# Fitting a nanobody to a helical face of a bacterial antitoxin

How does a protein cover a surface that is both oily and charged? That was the problem posed by our target, a bacterial antitoxin, whose helices presented leucines among lysines and acidic residues. Burying hydrocarbon is favorable, but stripping water from a charge is costly unless a partner compensates.

The target sequence was: MVNTTKELSGYRLSKAEQDLLAAKLLFDNNHYAQSLNRSYYAIFHAVRSLLAFDKFDSKKHSGIISYFINNYVKSGMIDEKYSQMLTKAQRLRLDSDYDDLYVADKETAKKQLDDAKEFISVIESFIKQNKS

The starting nanobody was: QVQLAESGGGLVQAGGSLRLSCAASGRTSRLTGMGWFRQAPGKERDFVAGIDLINGGIYYADSVKGRFTITRDNYKNTLYLQMDSLKPEDTAVYYCKGLVKGSSIVEVDDVWGQGTLVTVSS

Predicted structure:
Amino acid sequence: MVNTTKELSGYRLSKAEQDLLAAKLLFDNNHYAQSLNRSYYAIFHAVRSLLAFDKFDSKKHSGIISYFINNYVKSGMIDEKYSQMLTKAQRLRLDSDYDDLYVADKETAKKQLDDAKEFISVIESFIKQNKS
Amino acid sequence: QVQLAESGGGLVQAGGSLRLSCAASGRTSRLTGMGWFRQAPGKERDFVAGIDLINGGIYYADSVKGRFTITRDNYKNTLYLQMDSLKPEDTAVYYCKGLVKGSSIVEVDDVWGQGTLVTVSS
């Protein structure tokens, strides 16, 4: 189980990396709504890579987000800034997927891409320092 | 690390065709995306067409859809841009761009070629 948990975490982190590369490509190609979507999933899979060590999973995004906030952010192990990044990314993804009047712009997509980079870096560092 | 070299630019009359090439060399296994951008005098560099080298997704700017076609030759590490039905507004320096995966999980660098001039006369 320990080797399986570490392997699952690594797999999820590689999915976060793949989503980040896709977000960058979509951003450079002026596909800002799709870039926002990939930036959210980059962040989401980074969260799931951490939660593999808790053996926690959920079919609902809200379950994953709530567990991360309650167990890592509210505890003080990860700065509250990253709770705000995660929830903002989810809101923007939902707006871009389901709001016919939402128009994604370059500035918002760029900010979310940069946030996804920072978020993944913080999660990877946290895992290295705290989850052998 | 990765170098990009464009070729195939030149002078062509409106309605004509041109094929640009971008040869990638060096550590090309780190390339995850490639694309074409163009810069008209006094303007910003604009996206033209691109390809995701991992999943094969291909993207075009609205202004070139149906006229330009991007293809690649994986054996030669070469990206092509077939430009048909050329218009004077397509006149620009065309740049090849590569997305290169760095050493960290979040590091992705842009690599640019030197550009090739395309002039479309009326």

Every structure and outcome here came from a computer prediction, and nothing was measured at the bench. Residues are numbered sequentially along each chain, without an antibody numbering scheme. Each variant carried one nanobody mutation and was compared with its parent, the best design up to that point.

## 1. T32S

T32S, in CDR1, was predicted to strengthen binding. The starting design had no reliable placement on the target, whereas this variant docked with Ser32 against the target's Leu21. Losing threonine's methyl group may have eased the fit, though there were no earlier contacts to compare. This variant became the parent.

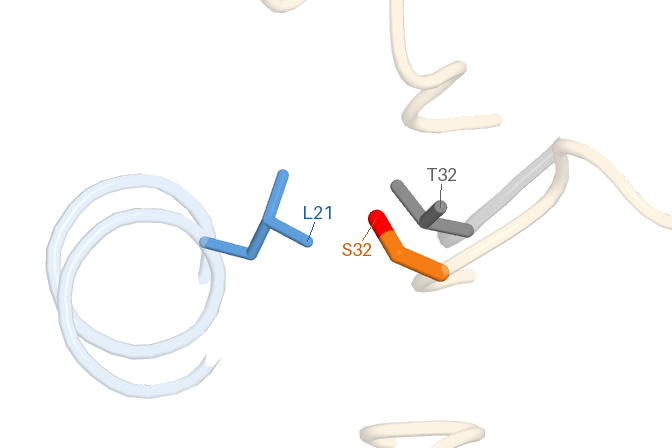
T32S is shown beside target Leu21, with the old side chain gray, the new one orange and the target blue. These views use one predicted model apiece and draw its polar contacts as dashes; the text follows the consensus of the predictions, so the two can differ.

## 2. I105V

With I105V, in CDR3, computed binding went down. Ile105 had rested against the target's Leu13, Glu17 and Ile120, and with valine no dependable complex emerged. Valine is one carbon smaller, so this patch probably needed isoleucine's reach.

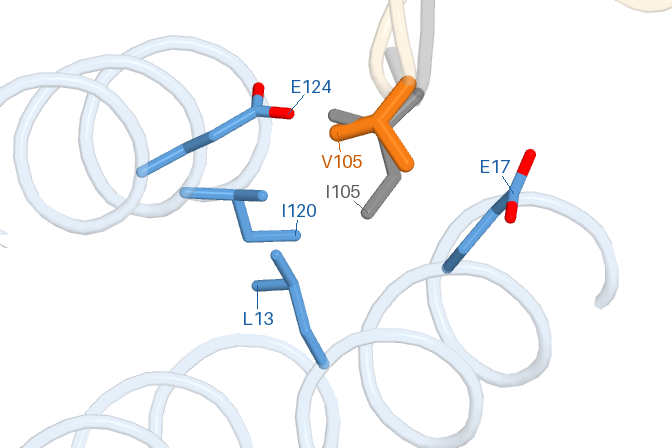
I105V is shown with target Leu13, Glu17, Ile120 and Glu124.

## 3. D110V

D110V, also in CDR3, was predicted to weaken binding greatly. Asp110 had formed a salt bridge with the target's Lys24, despite lying near the like charge of target Asp28. Valine removed both interactions and left the docking uncertain, suggesting that the attraction had outweighed the repulsion.

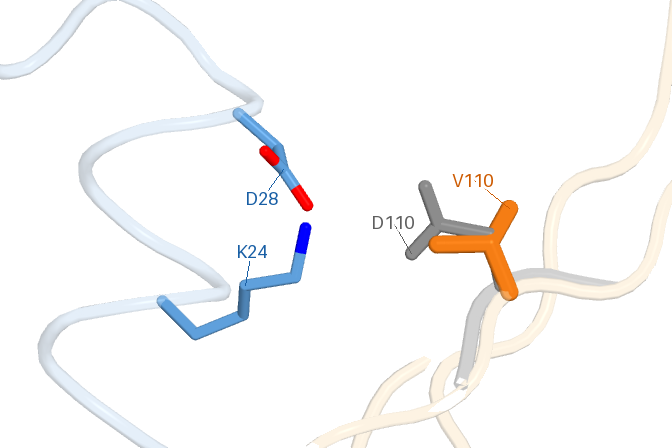
D110V is laid onto the parent's pose beside target Lys24 and Asp28.

## 4. K101V

Computed binding fell sharply with K101V in CDR3. Lys101 had only grazed the target's Glu17, yet the variant found no convincing placement. So light a contact hardly explained the loss, although lysine's charge may have attracted the glutamate from a distance.

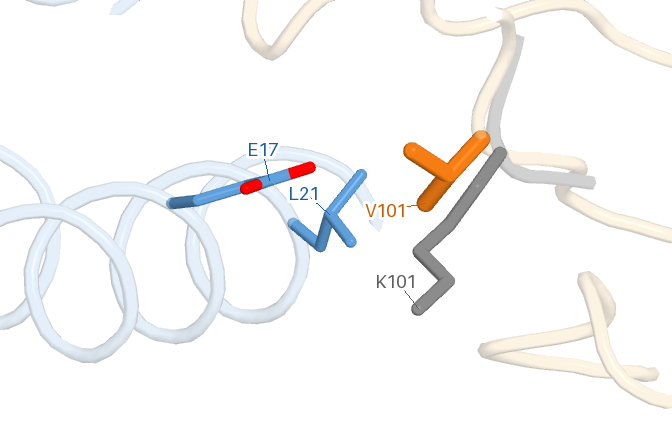
K101V is shown with target Glu17 and Leu21.

## 5. I105P

I105P weakened predicted binding severely. Isoleucine's packing against target Leu13, Glu17 and Ile120 gave way to an unresolved interface. Like valine, proline probably reached too little of this patch, and its ring may also have distorted CDR3.

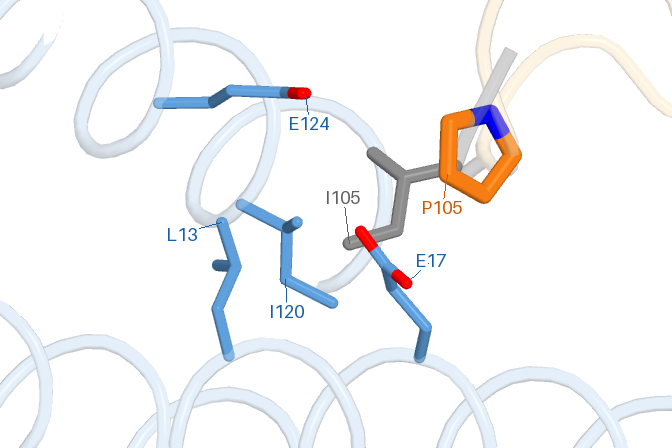
I105P is shown with target Leu13, Glu17, Ile120 and Glu124.

## 6. D52Y

In CDR2, D52Y sent computed binding far down. Asp52 had lain against the target's Leu25. An aromatic ring might seem a better neighbor for leucine, but the variant had no clear binding mode, perhaps because the ring lacked room.

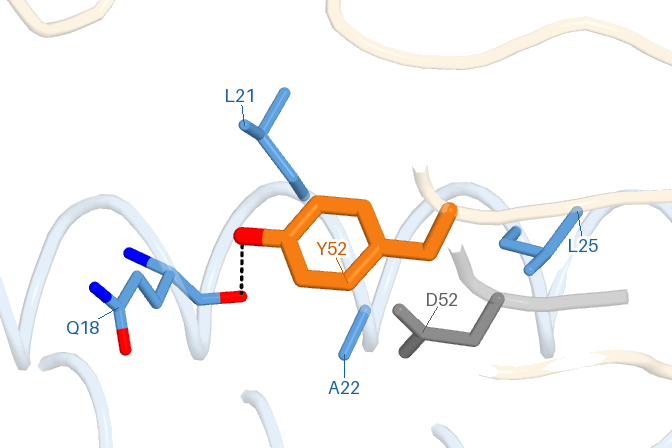
D52Y is shown with target Gln18, Leu21, Ala22 and Leu25.

## 7. D110E

D110E was predicted to weaken binding markedly. Glutamate kept the charge that had paired with target Lys24, but the complex became uncertain. Together with the valine result, this suggested that the position needed both a negative charge and aspartate's short reach.

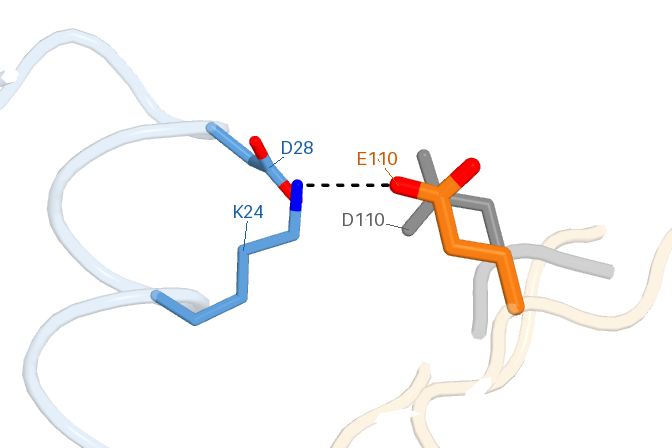
D110E is shown with target Lys24 and Asp28.

## 8. V106H

The CDR3 mutation V106H brought a steep drop in computed binding. Val106 had nestled against the target's Leu20, Lys117 and Ile120. Histidine yielded no trustworthy arrangement, plausibly because a larger, polar ring suited this mostly hydrocarbon patch poorly.

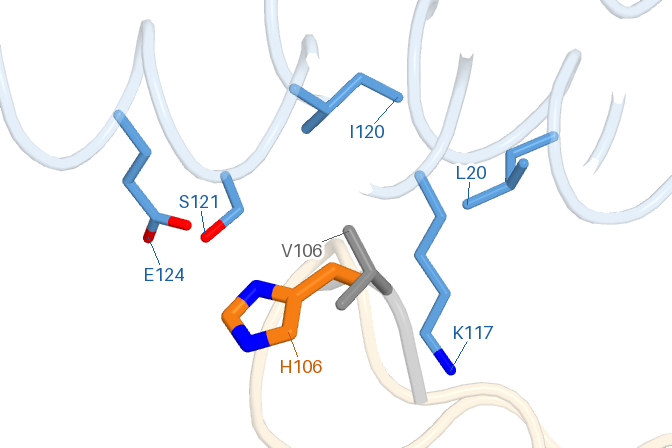
V106H is shown with target Leu20, Lys117, Ile120, Ser121 and Glu124.

## 9. V108L

V108L, further along CDR3, was predicted to strengthen binding greatly. Valine had touched the target's Leu21 and Lys24; leucine kept both and also reached Leu20, probably burying more nonpolar surface. Elsewhere, binder Phe47 and Tyr59 gained contacts with target Asn30 and Asn29, respectively, while binder Ile54 left target Gln18. The new parent carried T32S and V108L.

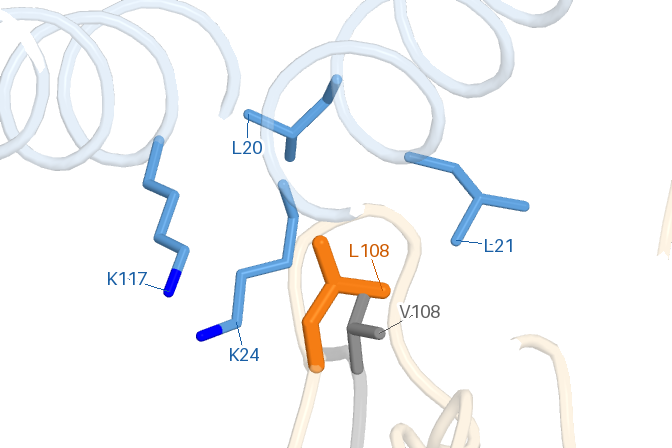
V108L is shown with target Leu20, Leu21, Lys24 and Lys117.

## 10. Y59H

Computed binding went down heavily with Y59H in CDR2. Tyr59 had spanned the target's Leu26, Asn29 and His31, and with histidine the docking became unreliable. The smaller, more polar ring apparently could not replace tyrosine's broad face.

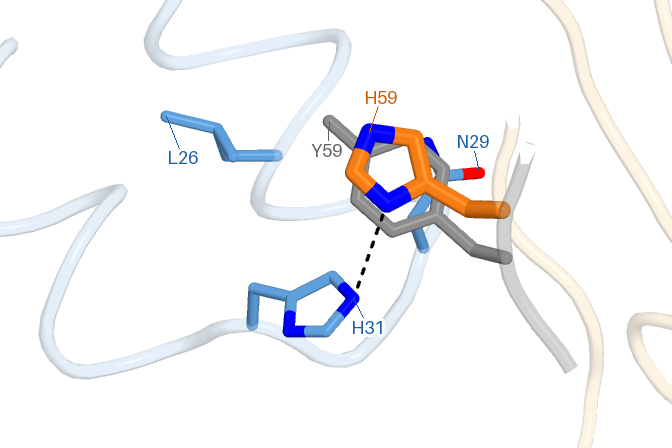
Y59H is shown with target Leu26, Asn29 and His31.

## 11. L108N

L108N greatly weakened predicted binding. Leucine had covered target Leu20, Leu21 and Lys24, whereas asparagine gave no well-defined complex. The two have similar shapes, so the likely problem was placing a water-loving amide against hydrocarbon.

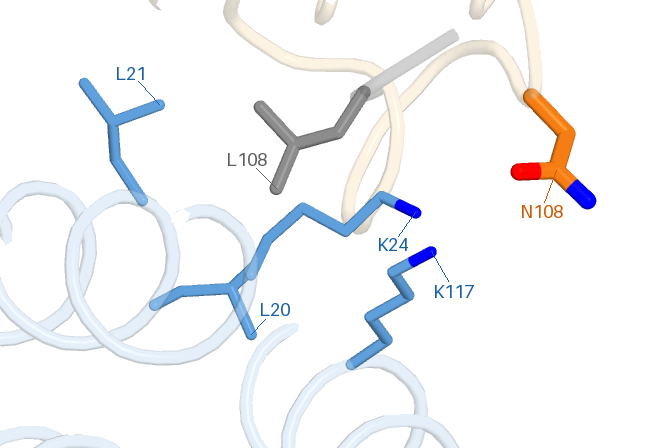
L108N is laid onto the parent's pose beside target Leu20, Leu21, Lys24 and Lys117.

## 12. G33L

With G33L in CDR1, computed binding dropped steeply. Gly33 had just brushed the target's Leu25, and adding a side chain left the nanobody without a clear placement. Leucine may have been too bulky, or the loop may have needed glycine's backbone freedom.

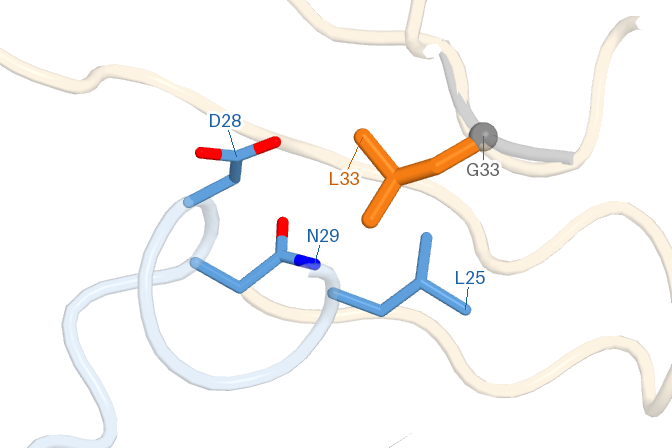
G33L is laid onto the parent's pose beside target Leu25, Asp28 and Asn29.

## 13. Y59Q

Y59Q was predicted to weaken binding substantially. Glutamine traded tyrosine's packing on target Leu26, Asn29 and His31 for a hydrogen bond to Asn29. Binder Phe47 shifted from target Asn30 to Asp28, binder Val106 gained target Ser121, and binder Leu108 lost target Lys24. As with histidine, a polar group seemed a poor substitute for the broad ring.

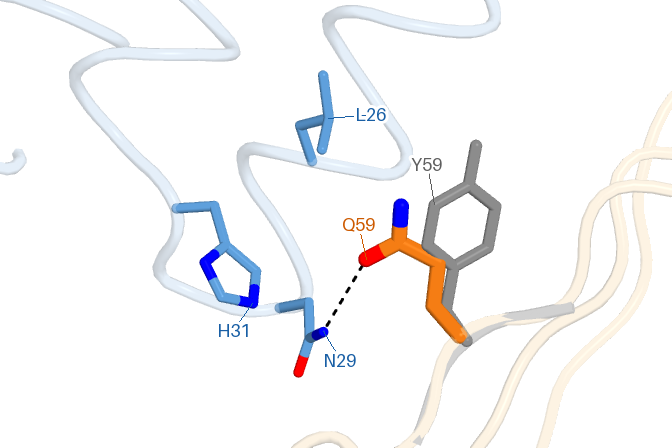
Y59Q is shown with target Leu26, Asn29 and His31, the parent laid onto the variant's pose.

## 14. D52H

D52H lowered computed binding by a wide margin. In this parent, Asp52 only skimmed target Leu25, so its contacts said little about why the docking became uncertain. Histidine and tyrosine both added a ring and removed a negative charge, and either change could have mattered.

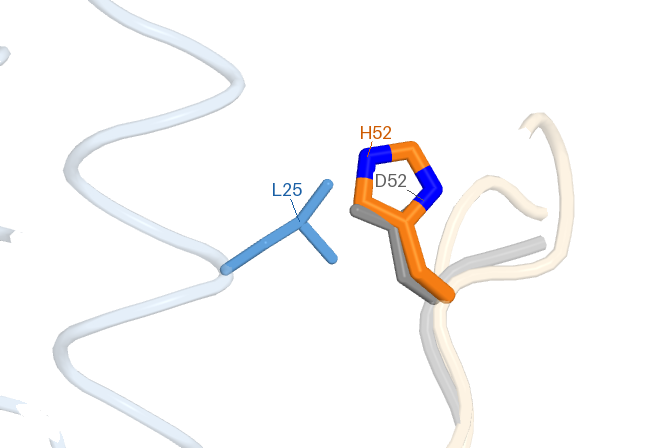
D52H is laid onto the parent's pose beside target Leu25.

## 15. D110V

D110V, now made in the parent carrying Leu108, was again predicted to weaken binding greatly. The salt bridge to target Lys24 was lost, and no credible complex remained. The extra packing nearby apparently could not make up for the missing aspartate.

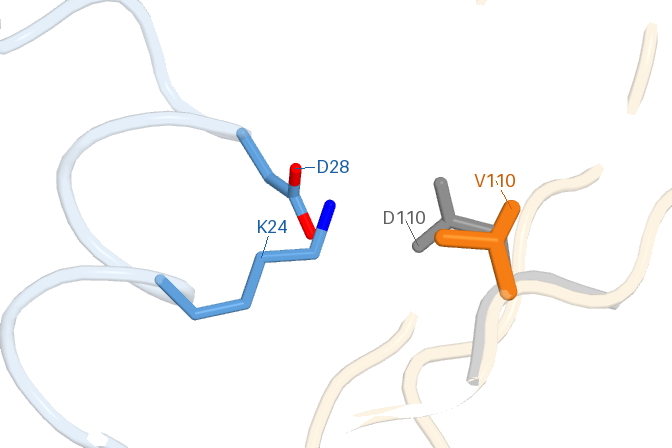
D110V is overlaid on the parent's pose with target Lys24 and Asp28.

## 16. S104G

With S104G in CDR3, computed binding went up sharply. Serine had made no consistent target contact, and glycine only brushed the target's Glu17, so direct contacts did not explain the gain. Glycine may have let the loop settle more closely, since neighboring Ile105 now also reached target Glu124. Binder Tyr59, meanwhile, lost target Leu26. S104G joined T32S and V108L in the parent.

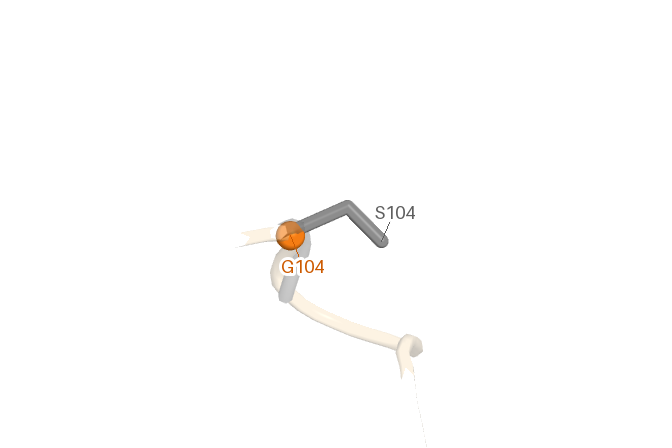
S104G is shown with no target residue close enough to be drawn.

## 17. V106G

V106G was predicted to weaken binding considerably. Valine's packing against target Leu20, Lys117 and Ile120 dwindled to glancing contact, probably leaving a gap. Binder Phe37 gained target Asp28, binder Tyr59 exchanged target His31 for Leu26, and binder Phe47 lost target Asn30. Alongside the histidine result, this pointed to a need for compact, nonpolar bulk.

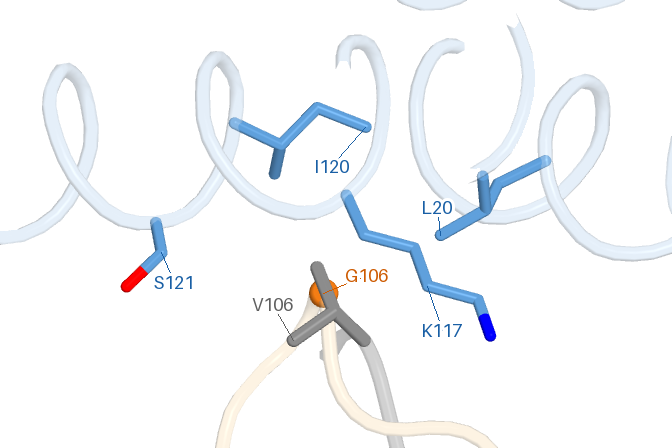
V106G is shown with target Leu20, Lys117, Ile120 and Ser121.

## 18. Y59R

Y59R drove computed binding far down. Tyrosine had leaned on target Asn29 and His31, whereas arginine produced no reliable complex. Like histidine and glutamine, this flexible, charged side chain probably failed to reproduce tyrosine's packing.

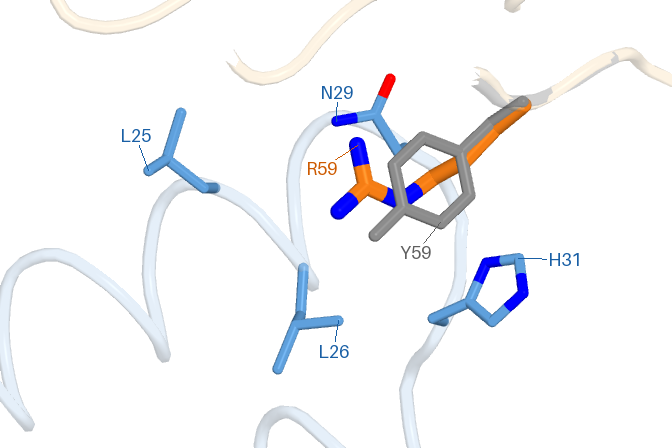
Y59R is laid onto the parent's pose beside target Leu25, Leu26, Asn29 and His31.

## What the predictions favored

The best design overall combined T32S, V108L and S104G, with a confidently modelled interface and far stronger predicted binding than the start.

Its sequence was: QVQLAESGGGLVQAGGSLRLSCAASGRTSRLSGMGWFRQAPGKERDFVAGIDLINGGIYYADSVKGRFTITRDNYKNTLYLQMDSLKPEDTAVYYCKGLVKGSGIVELDDVWGQGTLVTVSS

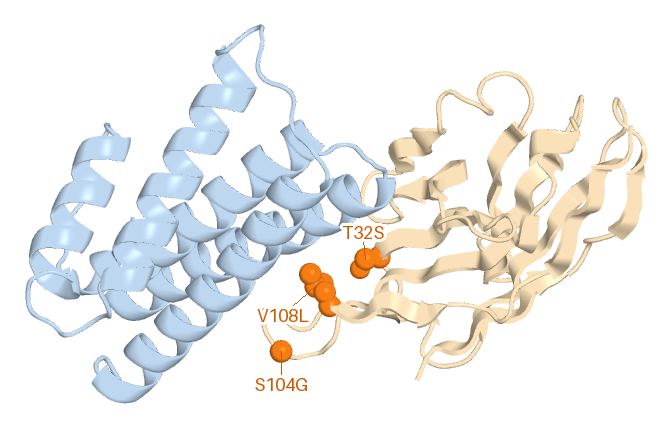
The final complex shows the target in pale blue, the nanobody in pale orange and the side chains changed from the start as orange spheres.

The predictions favored a nonpolar CDR3 core with closely matched side chains: Ile105 against target Leu13 and Ile120, Val106 against target Leu20, Lys117 and Ile120, and Leu108 across target Leu20, Leu21 and Lys24. Binder Leu99, which was never varied, extended this surface to target Leu25.

Around that core, they favored complementary charges, with a short acid at binder position 110 for target Lys24 and a lysine at 101, which in the final model formed a salt bridge with target Glu17. At the edge, they preferred tyrosine at binder position 59, against target Asn29 and His31. Binder Lys97 also paired with target Asp28, and framework Phe47 lay against target Asn29 and Asn30, though neither was tested by mutation.

Small residues were preferred at the binder's Ser32, Gly33, Asp52 and Gly104. The changes to avoid, by these predictions, were adding bulk at 33 or 52, shrinking the core or making it polar, replacing Tyr59, removing the charge at 101 or 110, and lengthening Asp110 by even one carbon.